A nanobody on the helical face of a ribbon-helix-helix domain protein: substitutions at the interface

The target is a ribbon-helix-helix domain-containing protein from Thermofilum sp.; the binder is a nanobody, numbered here sequentially along the chain shown.

Target sequence: MTRKKRFGVSLDKETFELLDGVAKGLGVDRSRLIALATREYLAGQLHFTRPHECEGVLILSYSSSDKSEVDELLESSGPLIVSRSHLHTKAGCCVEMLYVRGPSDSIWNLHASANKVCKECRYVPVCL

Starting binder sequence: EVQLVESGGGLVQAGGSLRLSCVASGITSLSDFMAWYRQPPGNERDWVATINSGSPYYADSVKGRFTVSRDNAKNTLYLQMNSLEPEDTATYYCWDVTNRIWGQGTLVTVSS

Structure prediction before any mutation:
């Protein structure tokens, strides 16, 4: 059985204005938007806390000065990385597009380790 | 502050076995994402094996002969090396992938 719980939050001005504008655009009140966003974020986190076999796309962006560190990380990941594509943006950043397959805990550790060296690290699970 | 220390290297004849160990000194335990590398004389460092949350991965050249494992109670990473070949001669390093800490290395020499 699910009952609603009430609590208060404080947001910085910029975040509040974005929340309010999006809520108006979607035709929902702010509390409903917070609930939807919280549920979406938590569902993403729960993916990695339940052991399972997983595959998906891992996207990294990083400064060219960090390339050797990223290369060592990806080499250390071995066959967890099924395929890898390396790209450069016009601004000079490196982008790695990786297809990974293996235990979710292994992918989590790769994701967490990449976050320590990359500007951006995103994982999108597929075919769950 | 944190150092990784390998041991178990030495001279062994082809076909023999060795077990390498890697321990962390200091107050931090090994991460769940550890690897073994080796550097043959005069060559670049090569990936050998990884253990990531208990899941092992191997380079093709060592698959079936080497086994990576971990003893959490002793905070120790192992590399069991069987059916050693002269091409396995190298300095072997453990690498904490998450914390980015290299060990000092231990020399393995395989004679024919």
């Amino acid at each position: 059985m699910t009952r609603k719980k009430r609590f208060g939050v404080s947001l910085d001005k910029e975040t509040f204005e974005l929340l309010d504008g999006v809520a108006k655009g979607l035709g929902v009140d702010r509390s409903r938007l917070i609930a939807l966003a919280t549920r979406e974020y938590l569902a993403g986190q729960l993916h990695f806390t339940r052991p399972h076999e997983c595959e998906g796309v891992l996207i990294l962006s990083y400064s060219s000065s960090d390339k050797s560190e990223v290369d060592e990380l990806l080499e250390s990941s071995g066959p967890l990385i099924v395929s890898r594509s390396h790209l450069h943006t016009k601004a000079g950043c490196c982008v790695e597009m990786l297809y990974v397959r293996g235990p979710s805990d292994s992918i989590w550790n790769l994701h967490a380790s990449a976050n320590k060296v990359c500007k951006e690290c995103r994982y999108v699970p597929v075919c769950l | 502050e944190v150092q990784l220390v390998e041991s178990g290297g030495g001279l062994v004849q082809a076909g023999g076995s060795l077990r390498l160990s890697c321990v962390a000194s200091g107050i931090t335990s090994l991460s769940d994402f550890m690897a073994w590398y080796r550097q043959p004389p005069g060559n670049e460092r090569d990936w050998v094996a990884t253990i990531n949350s208990g899941s092992p991965y191997y380079a093709d050249s060592v698959k079936g002969r080497f086994t990576v494992s971990r003893d959490n109670a002793k905070n120790t990473l192992y590399l069991q090396m069987n059916s050693l070949e002269p091409e396995d001669t190298a300095t072997y390093y453990c690498w904490d992938v998450t914390n980015r800490i290299w060990g000092q290395g231990t020399l393995v020499t395989v004679s024919s």

The site lies mostly on two stretches of target helix, one running from E69 to S77 and the other from D105 to V117, with the target loop G78, P79 and L80 at one edge. It mixes greasy residues (L73, L110), small polar ones (S76, S106, N109, S113) and charged ones (E69, E72, E75, D105, K116). Every structure and every outcome described here is computed; none has been measured.

In the starting design, binder F33 in CDR1 packs among target L73, S76, S77, N109, L110 and S113. CDR2 supplies T50, N52, S53 and Y57, which reach target S76, D105, S106, N109, P79 and L80. CDR3 supplies W95, V97, T98 and R100, which face target S76, L73, K116 and E69. Framework residues Y37 and W47 cover target E75, G78 and P79.

The first candidate is D32->Q/W95->H. It underperforms the starting design in silico by a wide margin, and the starting design remains the running best. Binder D32 only grazes target N109, while W95 hydrogen-bonds to target S76. With both replaced, the model finds no binding pose it trusts. The pair does not show which substitution does the harm.

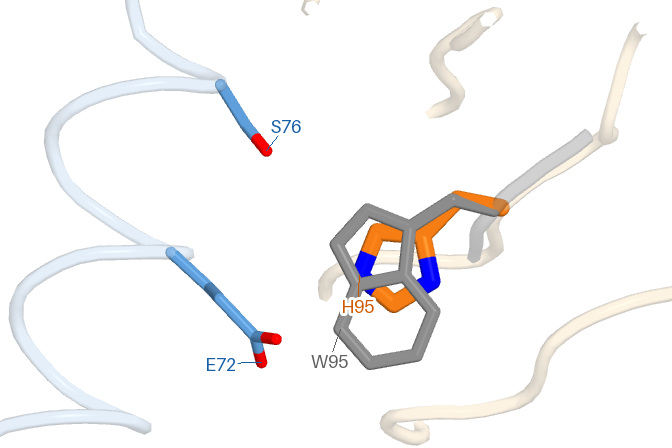
Binder W95->H on the earlier pose, with the old side chain gray, the new one orange and target E72 and S76 blue. The close-ups each come from a single predicted structure, whose polar contacts are dashed; the discussion ignores those that don't recur across predictions.

Next comes F33->L/S53->E, which also falls far short of the running best in silico, so nothing is carried forward. Leucine is greasy but has no aromatic ring to replace F33's broad packing. Binder S53 packs on target D105 and hydrogen-bonds to target N109; glutamate probably brings an unwelcome negative charge towards D105. The prediction offers no reliable pose, and the two effects cannot be separated.

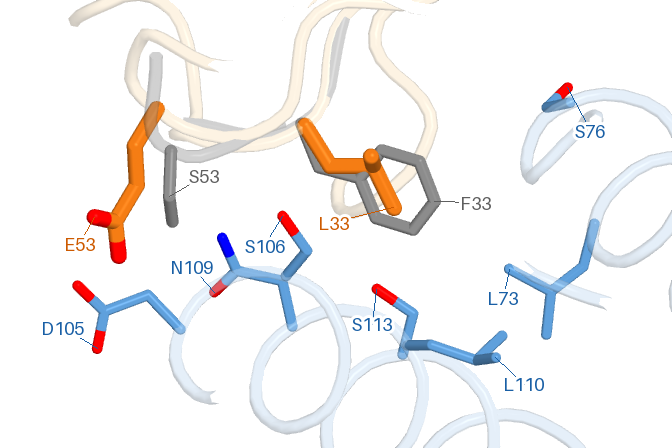
Binder F33->L and S53->E on the earlier pose, near target L73, S76, D105, S106, N109, L110 and S113.

T50->W is tried alone. In silico it underperforms badly, and the running best is unchanged. Binder T50 is a small residue that packs on target S76 and hydrogen-bonds to its backbone. Tryptophan is far larger, and crowding is a likely reason that the modelled complex loses its defined arrangement.

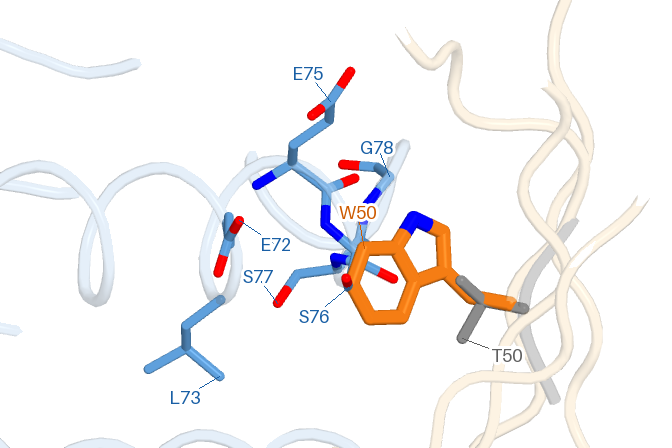
Binder T50->W on the earlier pose, with target E72, L73, E75, S76, S77 and G78 drawn.

The following candidate, S53->G/N99->D, is again much weaker than the running best in silico and is set aside. Glycine gives up the side chain with which binder S53 reaches target D105 and N109. Binder N99 lies at the margin of target K116, where an added negative charge might have been expected to help. The contacts therefore do not explain the failure to find a dependable pose.

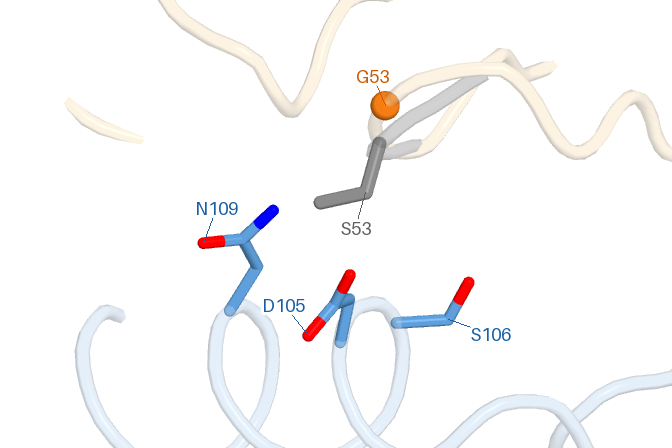
Binder S53->G on the earlier pose, beside target D105, S106 and N109.

S55->F/R100->Y underperforms by a large margin in silico, leaving the starting design in place. Binder S55 makes only marginal contact with target P103 and S106, but R100 forms a salt bridge with target E69. Tyrosine lacks arginine's positive charge, so losing that bridge may contribute. The cost of the phenylalanine at 55 remains unknown.

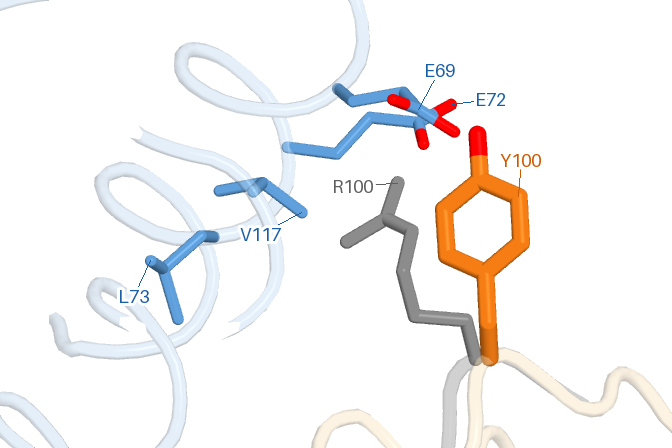
Binder R100->Y on the earlier pose, with target E69, E72, L73 and V117 drawn.

F33->D tests the central CDR1 position by itself. It does far worse than the running best in silico, and F33 is kept. The phenylalanine packs against six target residues, including L73 and L110. Aspartate is smaller and negatively charged, a poor match for that greasy contact, which probably explains why no credible pose emerges.

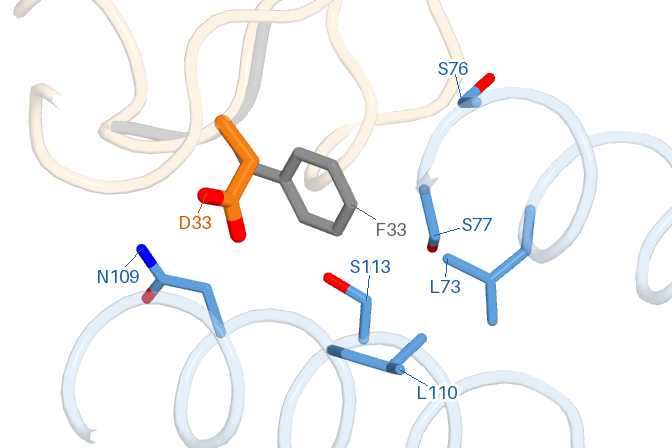
Binder F33->D on the earlier pose, among target L73, S76, S77, N109, L110 and S113.

Y57->F removes a single hydroxyl group. The candidate still underperforms heavily in silico, and the running best stands. Binder Y57 packs on target P79 and L80 and hydrogen-bonds to target S106. Phenylalanine keeps the aromatic ring but cannot make that side-chain hydrogen bond, so the hydroxyl appears to matter to the predicted complex.

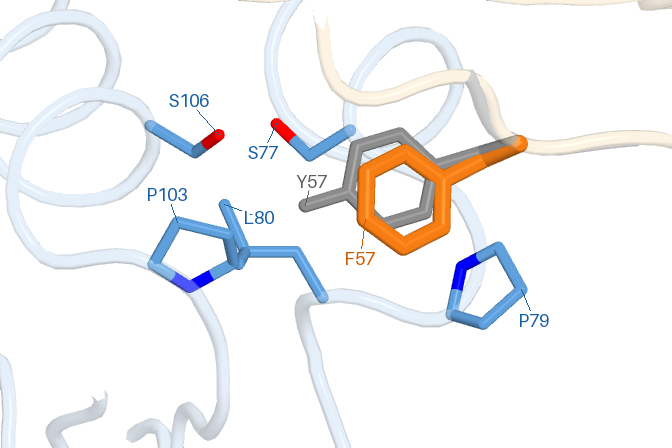
Binder Y57->F on the earlier pose, near target S77, P79, L80, P103 and S106.

D32->S outperforms the starting design in silico and becomes the running best. Where D32 only skirted target N109, S32 hydrogen-bonds to it, and binder S53 gains a hydrogen bond to the backbone of target D105. There are losses too: F33 no longer packs on target L110, and T98 drops its hydrogen bond to target S113. The new polar contacts may outweigh them.

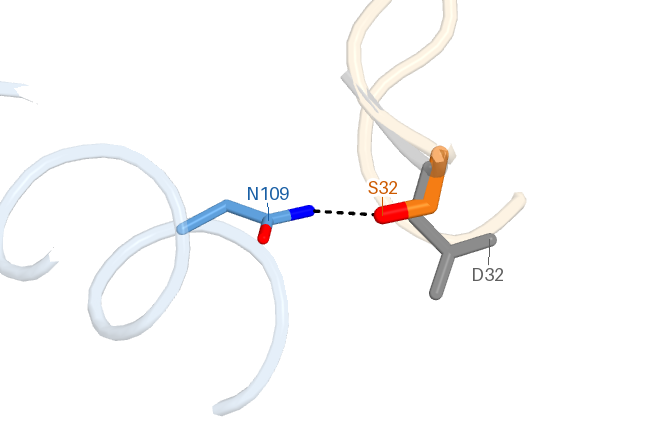
Binder D32->S, with the old side chain gray, the new one orange and target N109 blue.

With S32 in place, F33->D/Y57->N is tried. It underperforms the new running best by a wide margin in silico. Binder F33 now packs on target L73 and N109, while Y57 packs on P79, L80 and S106 and hydrogen-bonds to S106. Asparagine is polar but has no aromatic ring to cover the target's P79 and L80. Neither replacement is placed with confidence, and their shares of the loss are unresolved.

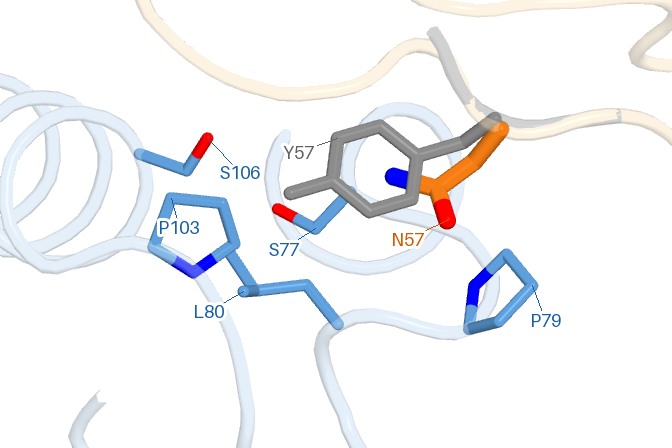
Binder Y57->N on the earlier pose, with target S77, P79, L80, P103 and S106 drawn.

T98->S/R100->V is likewise far below the running best in silico, and S32 remains the only change carried forward. Binder R100 now bridges both target E69 and E72, whereas T98 lies just within reach of target S113 and K116. Valine is uncharged and cannot preserve the salt bridges, a plausible cause of the lost pose, though the serine's part is untested.

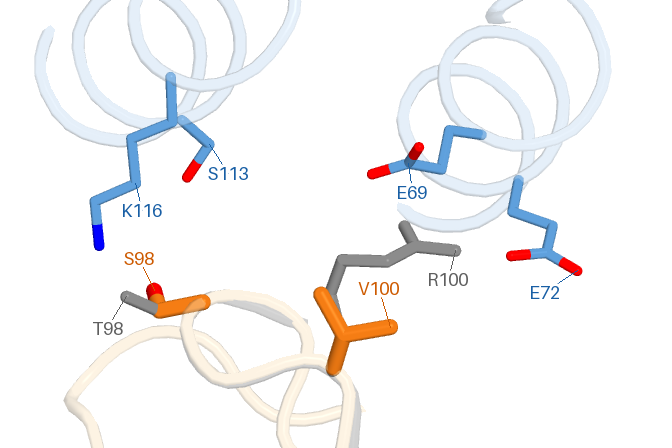
Binder T98->S and R100->V on the earlier pose, facing target E69, E72, S113 and K116.

F33->V/R100->K keeps a greasy residue at one position and a positive charge at the other. It nevertheless underperforms greatly in silico, and the running best does not move. Valine lacks the ring with which F33 packs on target L73 and N109. Lysine could in principle still pair with target E69 and E72, so charge alone does not account for the unsettled prediction.

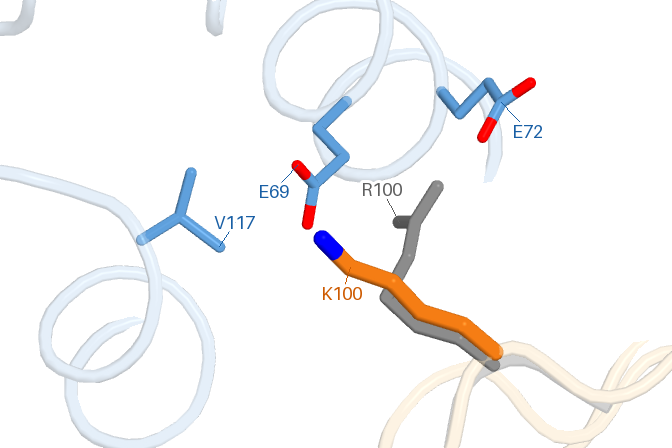
Binder R100->K on the earlier pose, near target E69, E72 and V117.

Y57->W/R100->L is another candidate that trails the running best by a large margin in silico. Tryptophan is aromatic but lacks the hydroxyl of tyrosine, which hydrogen-bonds to target S106. Leucine lacks the charge that holds target E69 and E72. Either loss could matter, and the absence of a trustworthy pose does not separate them.

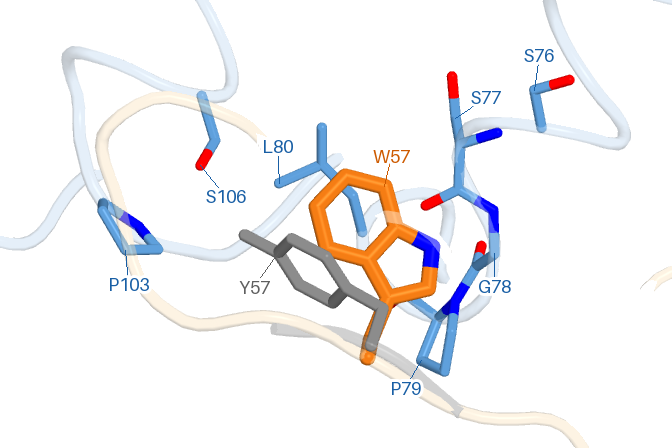
Binder Y57->W on the earlier pose, around target S76, S77, G78, P79, L80, P103 and S106.

W95->Q, tested alone, is far worse than the running best in silico, so W95 stays. The glutamine finds no lasting partner on the target in place of W95's hydrogen bond to S76. Nearby, binder Y37 exchanges its contacts with target E75 and S76 for a hydrogen bond to the backbone of E72, while W47 shifts from G78 towards S76. These rearrangements do not fully explain so large a drop.

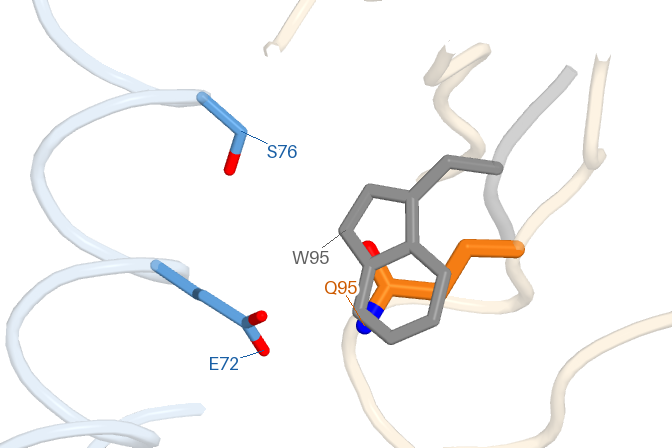
Binder W95->Q, with target E72 and S76 drawn in blue.

T98->E places a negative charge near target K116. In silico it underperforms by a wide margin, and the running best is retained. Binder T98 has only slight contact with target S113 and K116. Opposite charges should attract, yet the pose is not predicted with confidence, and the contacts offer no clear reason.

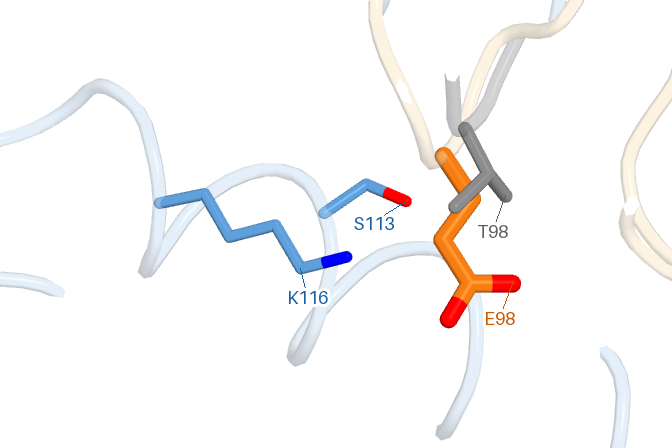
Binder T98->E beside target S113 and K116.

S53->G/W95->H outperforms the running best in silico and replaces it, so S32, G53 and H95 are now carried together. The direct contacts shrink: G53 merely touches target D105 and N109, and H95 has only light contact with E72 and S76. Elsewhere, binder F33 gains packing on target S76 and L110, and Y37 gains a hydrogen bond to the backbone of S76. Smaller side chains may permit this closer fit, but the gain belongs to the pair.

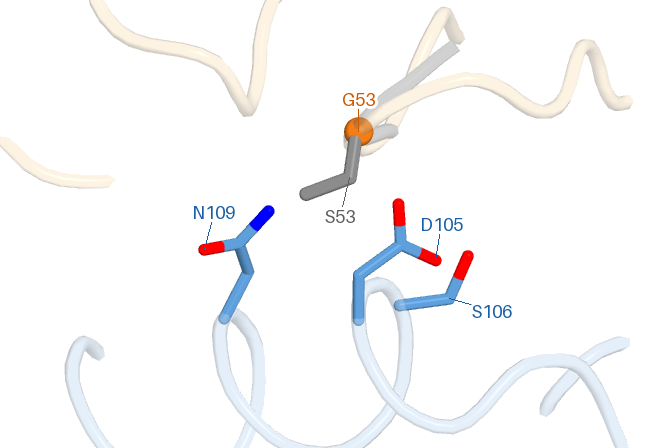
Binder S53->G, with target D105, S106 and N109 drawn.

F33->R/H95->W restores the original tryptophan while changing the CDR1 aromatic. It falls far behind the running best in silico, and both F33 and H95 remain. Binder F33 again packs across target L73, S76, S77, N109, L110 and S113. A charged arginine is poorly suited to that partly greasy surface, a likely contributor to the lost pose, though the effect of W95 in this setting is not isolated.

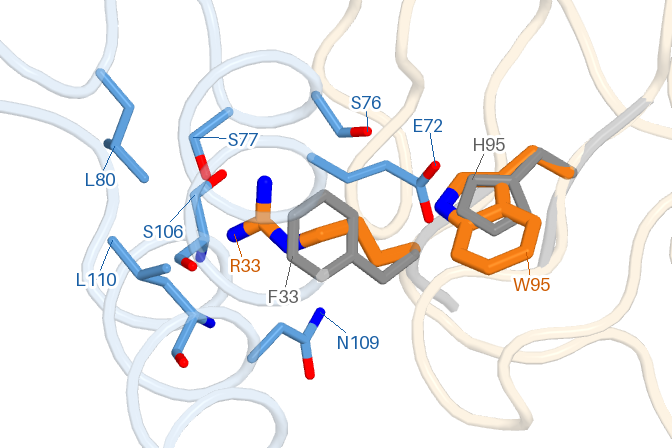
Binder F33->R and H95->W on the earlier pose, with target E72, S76, S77, L80, S106, N109 and L110 drawn.

F33->Q asks whether an uncharged polar side chain can serve at the same position. It also underperforms severely in silico, leaving the running best intact. Glutamine has neither the ring nor the greasy character of phenylalanine, which probably costs the packing on target L73 and L110. Once more, the model cannot place the binder convincingly.

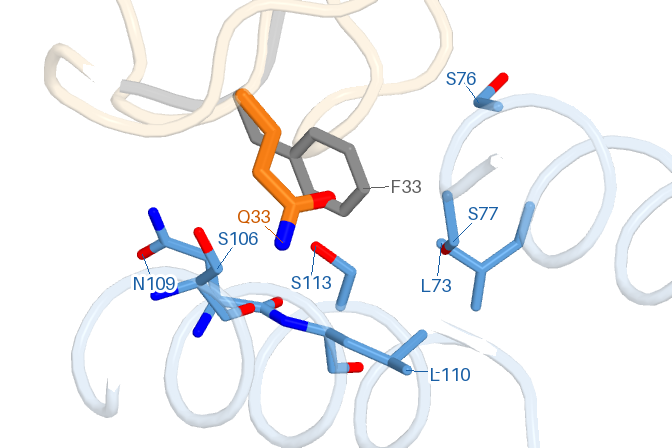
Binder F33->Q on the earlier pose, near target L73, S76, S77, S106, N109, L110 and S113.

G53->R adds a long, positively charged side chain to CDR2. It underperforms the running best in silico, though less severely than many other candidates, and G53 is kept. The arginine does pack on target D105 and N109, and the backbone of S32 gains a hydrogen bond to N109. But F33 loses packing on target S76, and the backbone of G54 loses its hydrogen bond to D105. Those losses may outweigh the added local contact.

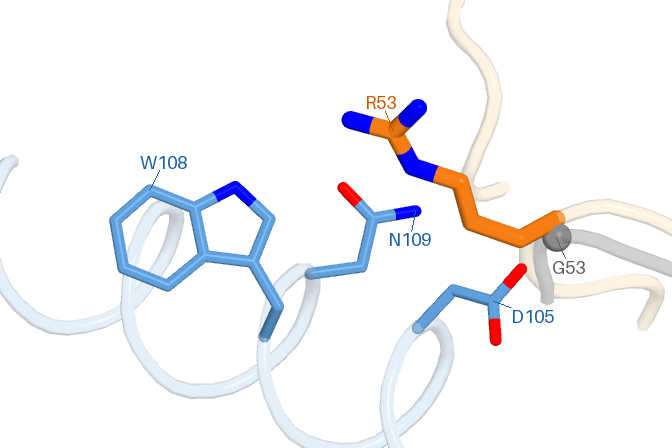
Binder G53->R, with target D105, W108 and N109 drawn.

The overall best is therefore the design carrying D32->S, S53->G and W95->H, predicted to be far better than the starting design.

Final binder sequence: EVQLVESGGGLVQAGGSLRLSCVASGITSLSSFMAWYRQPPGNERDWVATINGGSPYYADSVKGRFTVSRDNAKNTLYLQMNSLEPEDTATYYCHDVTNRIWGQGTLVTVSS

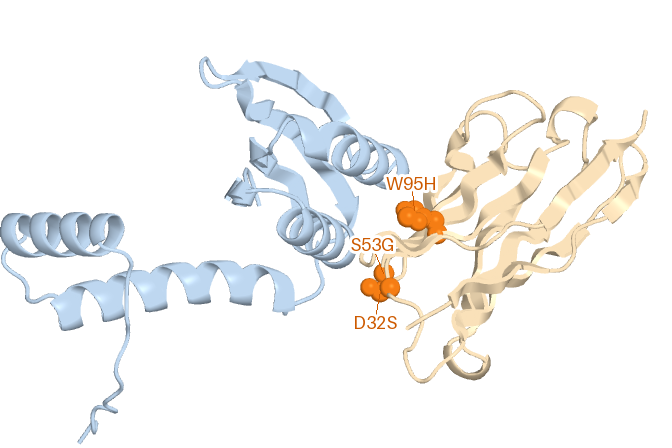
The whole final complex, with the target pale blue, the binder pale orange and the changed side chains as orange spheres.

For this target, the predictions favor an aromatic anchor at binder position 33, set among target L73, S76, S77, N109, L110 and S113. Aspartate and glutamine fail there alone; leucine, valine and arginine fail in pairs. At 57, the predictions favor tyrosine, whose ring covers target P79 and L80 while its hydroxyl reaches S106. Phenylalanine isolates the value of that hydroxyl; asparagine and tryptophan were tested only with partners.

Small residues are favored at 32 and 50: serine at 32 meets target N109, and threonine at 50 meets the backbone of S76, where tryptophan fails. Glycine at 53 succeeds only alongside histidine at 95, and each fails with a different partner. Arginine at 53 is worse, and glutamine at 95 is much worse, so added reach or polarity is no guarantee of a better prediction.

Arginine at 100 suits the acidic target residue E69, and every replacement tried there fails, but always with a second substitution, so its importance is likely rather than proven. Near target K116, threonine at 98 is best kept: glutamate fails alone, despite its favorable charge. Binder Y37, W47, N52 and V97 also hold the final modelled interface, but were never varied. The predictions advise against giving up the aromatic ring at 33 or the hydroxyl at 57, and against judging a substitution by its own contacts without checking what its neighbors lose.